# A nanobody at the surface of a cysteine hydrolase

Target, a cysteine hydrolase from Actinomycetota: MSGWTMAGRPALLIVHMQNSVIKTPSPLEVLGHGRAAHEEGVIDAIVRLVAAFRDKDLPVLYSVTYTAPDVRWPAYGGFWQTSRQITVNRMGTWDVEVIEELKPDPEEPIFCNWPFNPFEGTGLHEHMQEDGVDTVVLTGVATGMSVGTAAWALAERFYNLIIPSNAITDADSEVHRVVLGQVLPAIALITTTEDVIKHL

Starting nanobody (VHH): QVQLVESGGGLVQAGGSLRLSCAASGIDLSTSNVGWYRQAPGKERELVAGIFGSDDTKYYADSVKGRFTISRDNAKNTVYLQMNSLKPEDTAVYYCAAVPRPGSLHLYWGQGTQVTVSS

Co-folded model of the target and the binder:
Amino acid sequence: MSGWTMAGRPALLIVHMQNSVIKTPSPLEVLGHGRAAHEEGVIDAIVRLVAAFRDKDLPVLYSVTYTAPDVRWPAYGGFWQTSRQITVNRMGTWDVEVIEELKPDPEEPIFCNWPFNPFEGTGLHEHMQEDGVDTVVLTGVATGMSVGTAAWALAERFYNLIIPSNAITDADSEVHRVVLGQVLPAIALITTTEDVIKHL
Amino acid sequence: QVQLVESGGGLVQAGGSLRLSCAASGIDLSTSNVGWYRQAPGKERELVAGIFGSDDTKYYADSVKGRFTISRDNAKNTVYLQMNSLKPEDTAVYYCAAVPRPGSLHLYWGQGTQVTVSS
Repeated sequence: MSGWTMAGRPALLIVHMQNSVIKTPSPLEVLGHGRAAHEEGVIDAIVRLVAAFRDKDLPVLYSVTYTAPDVRWPAYGGFWQTSRQITVNRMGTWDVEVIEELKPDPEEPIFCNWPFNPFEGTGLHEHMQEDGVDTVVLTGVATGMSVGTAAWALAERFYNLIIPSNAITDADSEVHRVVLGQVLPAIALITTTEDVIKHL
Repeated sequence: QVQLVESGGGLVQAGGSLRLSCAASGIDLSTSNVGWYRQAPGKERELVAGIFGSDDTKYYADSVKGRFTISRDNAKNTVYLQMNSLKPEDTAVYYCAAVPRPGSLHLYWGQGTQVTVSS
């Protein structure tokens, strides 16, 4: 798979690597995404990508989710029932801060979305267009939720999409395997963190 | 159709112990991720302890580590929180929550049980 070349200007997009999801203890630890990220080396993989992108003076972009103050709750689905019952991810709290291991530099933007799609209400697309971004290297959690949503949103905007398989995960290993293996290859180059770094 | 019922709360003197139970119907706690949360008046609900369904790995908030122990009895479809060396700051309503499979965004909650620790 070493026969590919970087198409234009790449940016690194880091999805929802925030304290409430990843840290132990944390409010959303029971979901298991943070545990999966630790055990599978996803955090270390993203740390290496951040270092490589910074070394090349390439964009590093973050997305965090927060609970919007004026939520009109949809009637169906467990996510909405859960979100209505507890308060997590309030803006300005530890919950929405990017984990220390991936701490953003002051000039690296953080796009705050609700609930899944990094593009929704954030200006991410405009930012990437102004910065001349052609290709997005997509990382974070969770493969079947916000990462998967981000991938399709990027495809809808015709970005070249690269997914380092060791830099995304989901607590549901079956969802991760199916989405990564059968769905995302339709719209992305699936590779590894090492291979991405080799091609920067 | 999923029900989680907490029990075992009450009034106890500082230094004492209580054991909370979370009994479930309509969900198999032996394969669920289960967490205990607590909420003191005027404060946010916070995670206290949890247990992963895949391998029984346990995790605890720093404020209770070494004092509280989470455990599971699969025959009774019940998860426990053993609370030792209780302090007045442990006073709260305690809730259990269950996630039927890893990554599910639907947390099921019980109605809560009151724990009051007097000085």

The site combined helices and loops. One target stretch presented E29, the hydrophobic V30 and L31, and the positively charged R35, and was met by all three of the binder's variable loops, CDR1, CDR2 and CDR3. CDR3 also reached a target helix bearing G78, F79, Q81 and T82, and the loops around target M145 and D172. The binder's framework touched target P27, Q85, I86, T87 and R90.

Residues are numbered sequentially along each chain, without an antibody numbering scheme. All structures were computational predictions, and all outcomes were calculated from their interfaces rather than measured.

## The CDR loops around target E29, V30, R35 and A171

Trial 1 made two mutations in the starting binder, F52->D in CDR2 and P102->I in CDR3. F52 had rested against target R35, and P102 against target A171. The pair was computed to be strongly unfavorable. The binder could not be placed reliably on the target, which left no contacts to interpret and no way to divide the loss between the mutations.

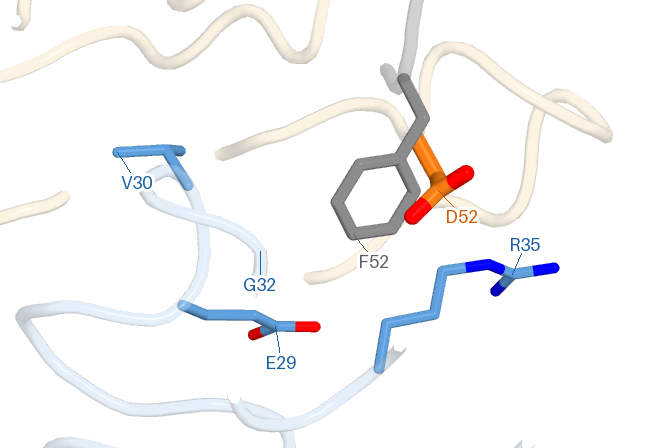
F52->D near target E29, V30, G32 and R35, with the old side chain in gray, the new one in orange and the target's residues in blue. These views use one predicted model apiece and draw its polar contacts as dashes; only those that persist from model to model count as bonds in the text.

Trial 2 made P102->F alone, again replacing the proline beside target A171. This was computed to be unfavorable relative to the start. The phenylalanine only grazed target D172. Binder L107 gained a backbone hydrogen bond to target Q81, but binder R101 lost its salt bridge to target D172, and binder G103 and H106 lost their hydrogen bonds to target L31 and Q81, respectively. Proline restricts the backbone, and may have held CDR3 in a shape that suited its neighbors.

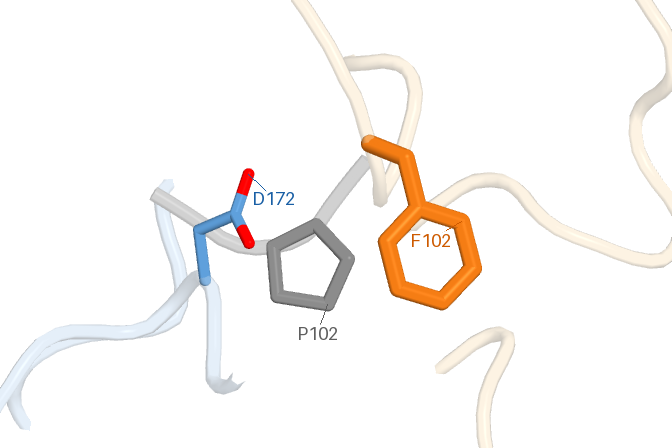
P102->F beside target D172, with the old binder laid onto the new pose.

Trial 3 introduced V34->T in CDR1, where the valine had only brushed target V30. The mutation was computed to be about neutral, and the starting design was retained. Threonine made the same marginal contact, while binder E44 settled against target R90 and binder L105 left target L31. Threonine resembles valine in shape, which probably made the exchange inconsequential at so peripheral a position.

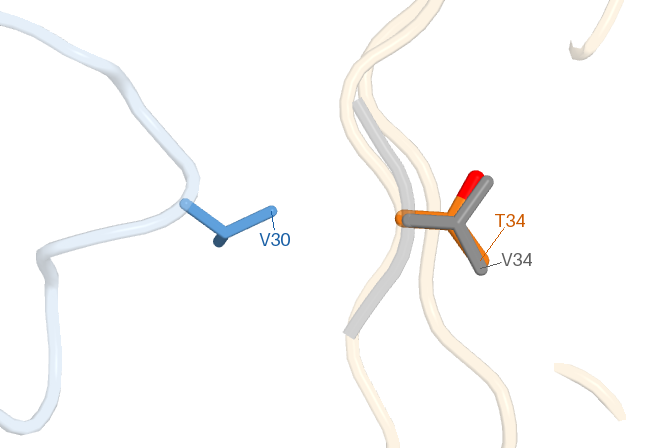
V34->T beside target V30.

Trial 4 made F52->Y, adding a hydroxyl to the binder ring that lay against target R35. It was computed to be favorable and became the best design so far. Tyrosine kept the R35 contact, and also touched target E29 and hydrogen-bonded to it. The likely advantage was that one side chain served both residues, offering a flat surface to the arginine and a hydrogen-bond donor to the glutamate.

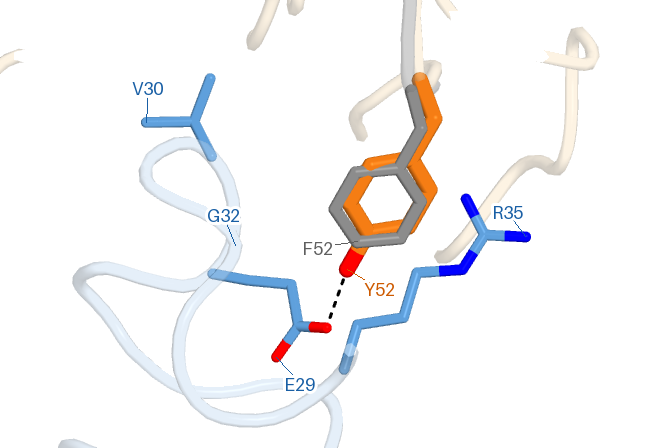
F52->Y among target E29, V30, G32 and R35.

Trial 5 combined G35->S in CDR1 with D55->A in CDR2. Binder G35 had scarcely reached target V30, whereas D55 had formed a salt bridge with target R35. Against the Y52 design, the result was computed to be strongly unfavorable, and no dependable arrangement of the complex emerged. Alanine could not have kept the charge pair, and serine may have crowded the glycine's position, but neither effect was isolated.

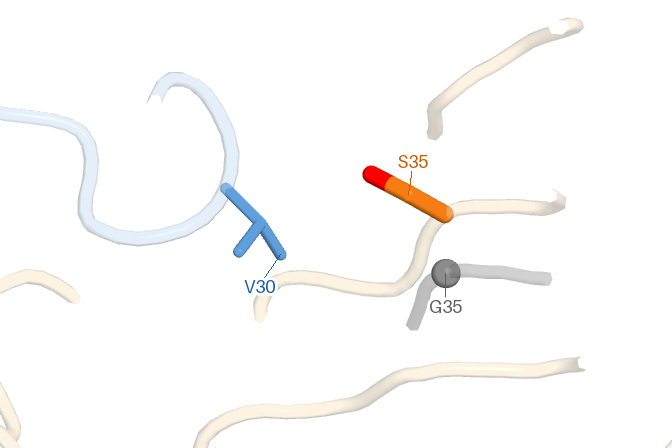
The binder's G35->S beside target V30.

## CDR3 along target L31, F79 and T82

Trial 6 made L105->G. The binder's leucine had lain against target L31, F79 and M145, with its backbone hydrogen-bonded to target T82. Removing the side chain was computed to be favorable, and G105 was carried forward with Y52. Glycine kept the T82 bond and added a backbone-to-backbone hydrogen bond with F79. Binder L107 now touched target L31 and binder E44 leaned on target R90, although Y52 lay less closely against target E29. A smaller, more flexible residue probably let the main chain approach the helix.

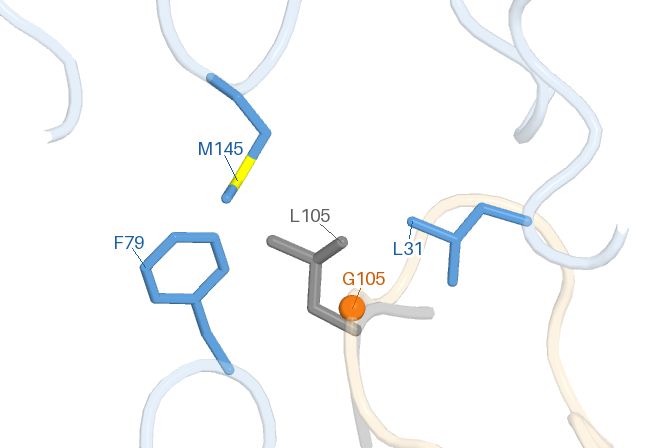
L105->G with target L31, F79 and M145.

Trial 7 paired V99->F with G105->N. Binder V99 had touched target V30, and G105 had made backbone hydrogen bonds to target F79 and T82. Together the mutations were computed to be strongly unfavorable. Both positions kept their contacts, with F99 also reaching target L31 and N105 resting on F79. Binder L47 met target V30 and Y52 bonded to the backbone of target E29, but binder Y37 and Y59 lost hydrogen bonds to the target backbone at P27 and V30. The added bulk may have shifted how the whole binder sat.

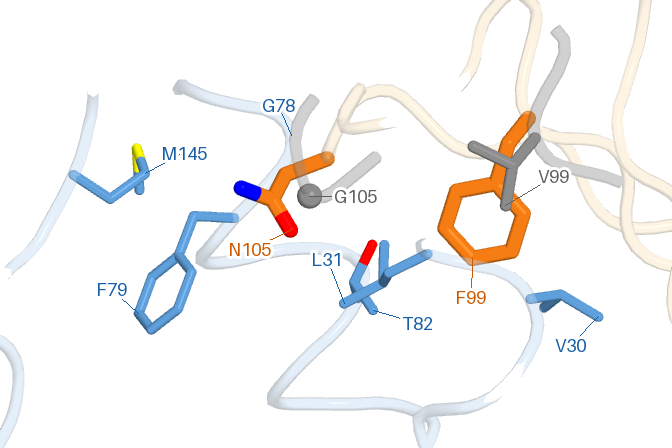
V99->F and G105->N with target V30, L31, G78, F79, T82 and M145.

Trial 8 made G103->L, at a binder glycine whose backbone had hydrogen-bonded to that of target L31. The change was computed to be unfavorable. Leucine found no lasting partner, and the salt bridge from binder R101 to target D172 disappeared, although binder Y52 and Y59 gained contact with target E29 and P25. A large, purely hydrophobic side chain seemed to fit poorly here and to disturb the loop.

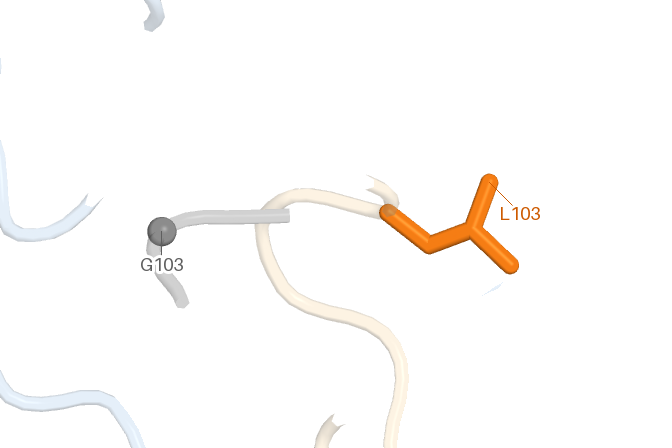
G103->L, with the old binder laid onto the new pose and no target residue near enough to draw.

## The charged residues E29, R35 and D172 of the target

Trial 9 made Y52->N and Y59->R in CDR2. Y52 had hydrogen-bonded to target E29 and lain against target R35, while Y59 had touched E29 and bonded to the backbone of target V30. This combination was computed to be strongly unfavorable. N52 kept only the R35 contact, R59 touched target T24, and binder L47 moved against E29. Losing the hydrogen bonds of both tyrosines was a plausible cause, though their shares could not be separated.

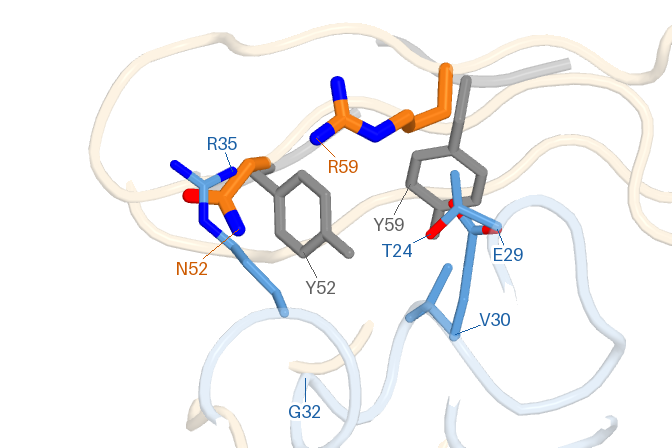
Y52->N and Y59->R with target T24, E29, V30, G32 and R35.

Trial 10 combined Y59->R with G105->A, replacing the binder tyrosine at target E29 and V30 and the glycine bonded to target F79 and T82. The net effect was computed to be roughly neutral, and neither mutation was kept. R59 touched target T24 and formed a salt bridge with E29, but sat near the like charge of target R35. A105 kept the T82 bond and rested on F79 without the backbone bond to it. Gains and losses may have canceled. The result also hinted, without proving it, that Y52->N had been the costlier change in trial 9.

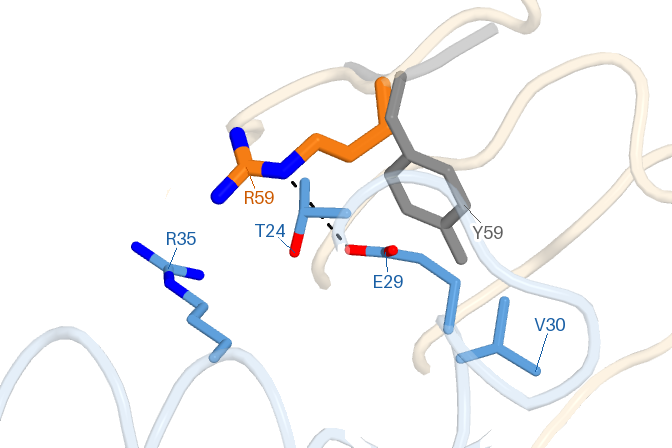
Y59->R with target T24, E29, V30 and R35.

Trial 11 made R101->L in CDR3, replacing the salt-bridge partner of target D172. On its own, this was computed to be strongly unfavorable. Leucine still touched D172, and the backbone of binder G103 switched its hydrogen bond from target L31 to D172. Binder Y59 also lost its bond to target V30. A hydrocarbon side chain cannot balance a carboxylate, so the missing positive charge probably explained much of the loss.

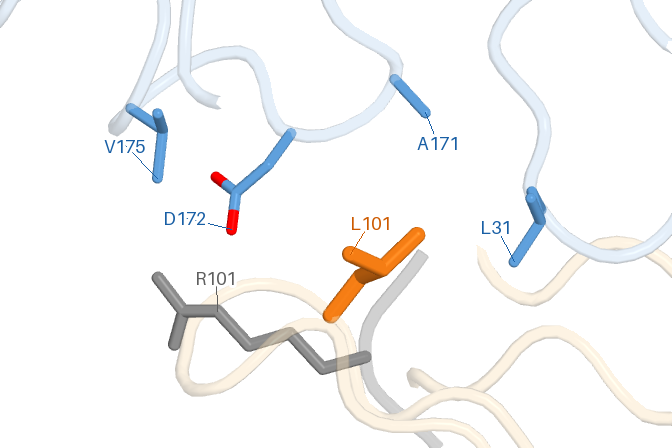
R101->L with target L31, A171, D172 and V175.

Trial 12 introduced Y52->R at the binder tyrosine spanning target E29 and R35. The substitution was computed to be unfavorable by a wide margin. Arginine reached target E39 for a salt bridge, but lay against the positive R35 and made no bond to E29. Binder T57 and Y59 also lost their hydrogen bonds to target R35 and V30. Repulsion between the arginines likely unsettled CDR2.

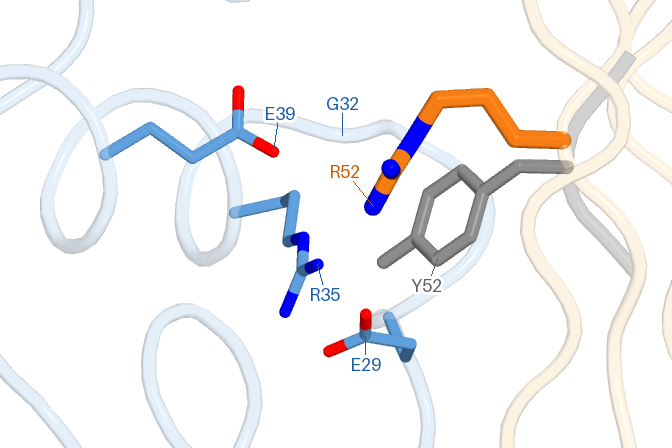
Y52->R with target E29, G32, R35 and E39.

## CDR1 and CDR2 beside target V30 and R35

Trial 13 made N33->V in CDR1. The asparagine had touched target V30 and hydrogen-bonded to its backbone. Valine was computed to be strongly unfavorable, and the binder's position became too uncertain to read contacts from. Valine's side chain cannot form hydrogen bonds, which suggested that the amide had helped to locate the binder on the target backbone.

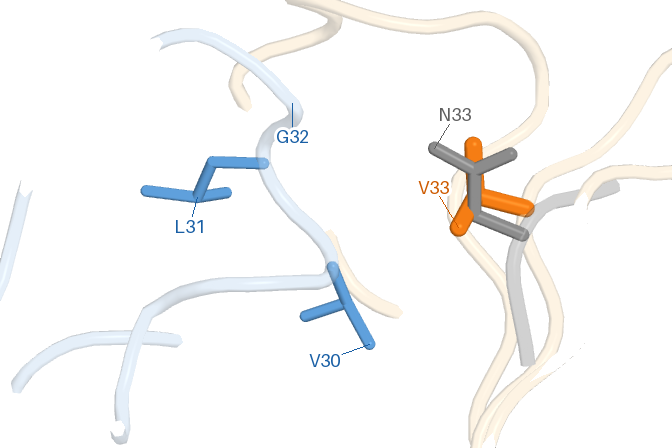
The binder's N33->V with target V30, L31 and G32.

Trial 14 made D55->W, at the CDR2 aspartate paired with target R35. This too was computed to be strongly unfavorable, with no trustworthy model of the complex. Tryptophan removed the charge and added considerable bulk. The small alanine in trial 5 had also been part of a large loss, so charge was a plausible common factor, although that trial included another mutation.

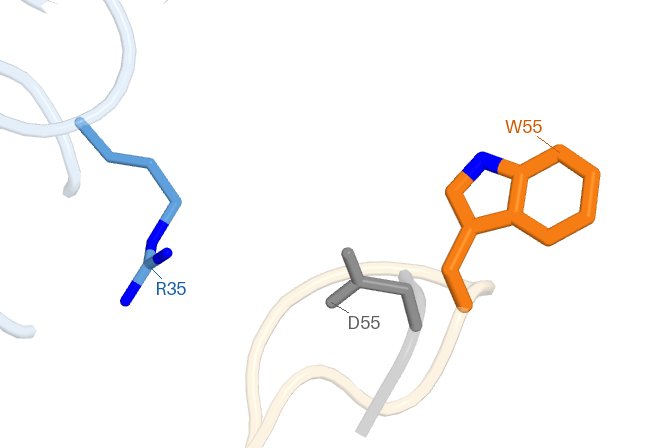
D55->W beside target R35.

## The CDR3 tip and the edge of CDR2

Trial 15 combined G103->T and S104->T in CDR3. G103 had shared a backbone hydrogen bond with target L31, and S104 had no consistent target contact. The pair was computed to be favorable and joined Y52 and G105 in the best design so far. T103 gave up the L31 bond, nestled against target G144, M145, D170 and V175, and hydrogen-bonded to D170. T104 only skimmed target F79 and M145, while binder N33 gained a bond to the L31 backbone. Unlike leucine in trial 8, threonine offered a compact shape and a hydroxyl, which may have suited this partly polar patch. The contacts pointed toward T103, but neither mutation was tried alone.

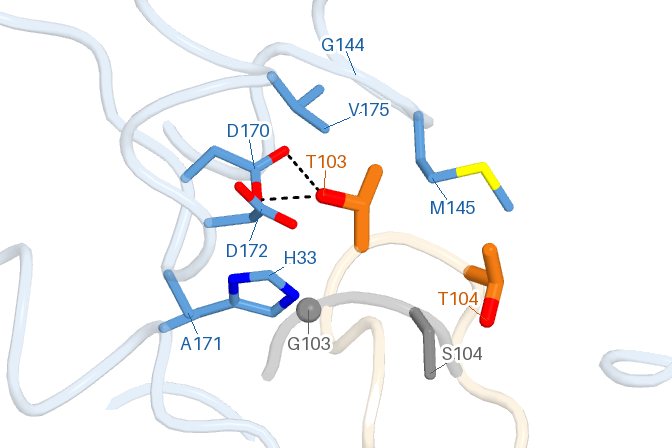
G103->T and S104->T with target H33, G144, M145, D170, A171, D172 and V175.

Trial 16 made H106->T. The binder's histidine had rested on target G78 and hydrogen-bonded to target Q81. Its replacement was computed to be unfavorable. Threonine kept the G78 contact but not the Q81 bond, probably because it was too short. Binder S54 and W109 also lost hydrogen bonds to target R35 and Q85, and binder P102 left target L31, suggesting a wider shift.

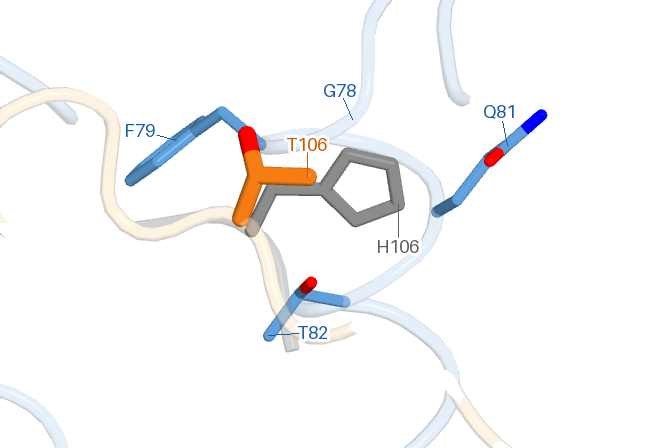
H106->T with target G78, F79, Q81 and T82.

Trial 17 made D56->S in CDR2, at an aspartate with no persistent target partner. The change was computed to be essentially neutral and was not adopted. Serine likewise stayed clear of the target, which probably explained the indifference. Binder S54 lost its hydrogen bond to target R35 at no evident cost.

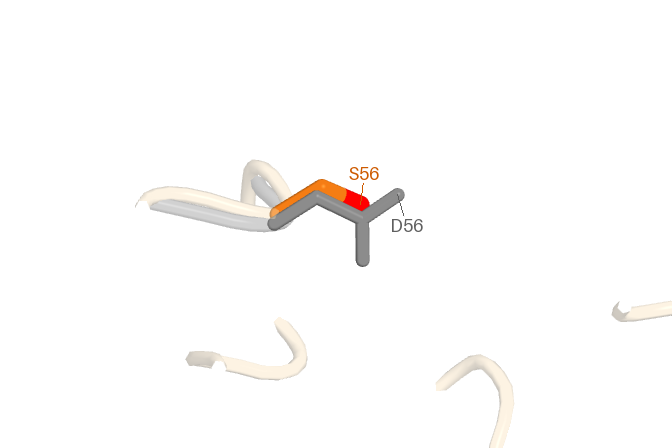
D56->S, with no target residue near enough to draw.

## The whole interface

The best design overall came from trial 15: QVQLVESGGGLVQAGGSLRLSCAASGIDLSTSNVGWYRQAPGKERELVAGIYGSDDTKYYADSVKGRFTISRDNAKNTVYLQMNSLKPEDTAVYYCAAVPRPTTGHLYWGQGTQVTVSS

It carried F52->Y, G103->T, S104->T and L105->G. Together these were computed to be strongly favorable relative to the start, and the interface was predicted with confidence.

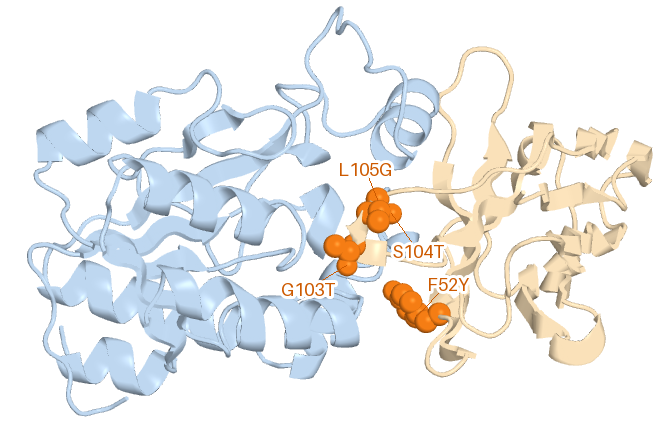
The final complex, with the target in pale blue, the binder in pale orange and the side chains that differ from the start as orange spheres.

Around target E29, V30 and R35, the predictions favored a binder with hydrogen-bonding groups and complementary charge: asparagine at 33 for the target backbone, tyrosine at 52 to span E29 and R35, and aspartate at 55 opposite R35. Binder T57 and Y59 supported this patch, while the mutations tried at 34 and 56 made little difference.

In CDR3, the predictions favored arginine at 101 opposite target D172, proline at 102, and a small polar threonine at 103 near target D170, tested only alongside T104. They also favored glycine at 105, with its backbone against the target helix, and histidine at 106 to reach target Q81. Binder V99, L107 and W109 supplied hydrophobic contact with target V30, L31 and I86.

The predictions argued against removing the charges at 55 or 101, replacing the amide at 33 with a hydrophobic group, placing a positive charge at 52 beside target R35, shortening 106, or putting bulky hydrophobic side chains at 102, 103 or 105. Extra contact at one position tended not to help when established hydrogen bonds or salt bridges were lost elsewhere.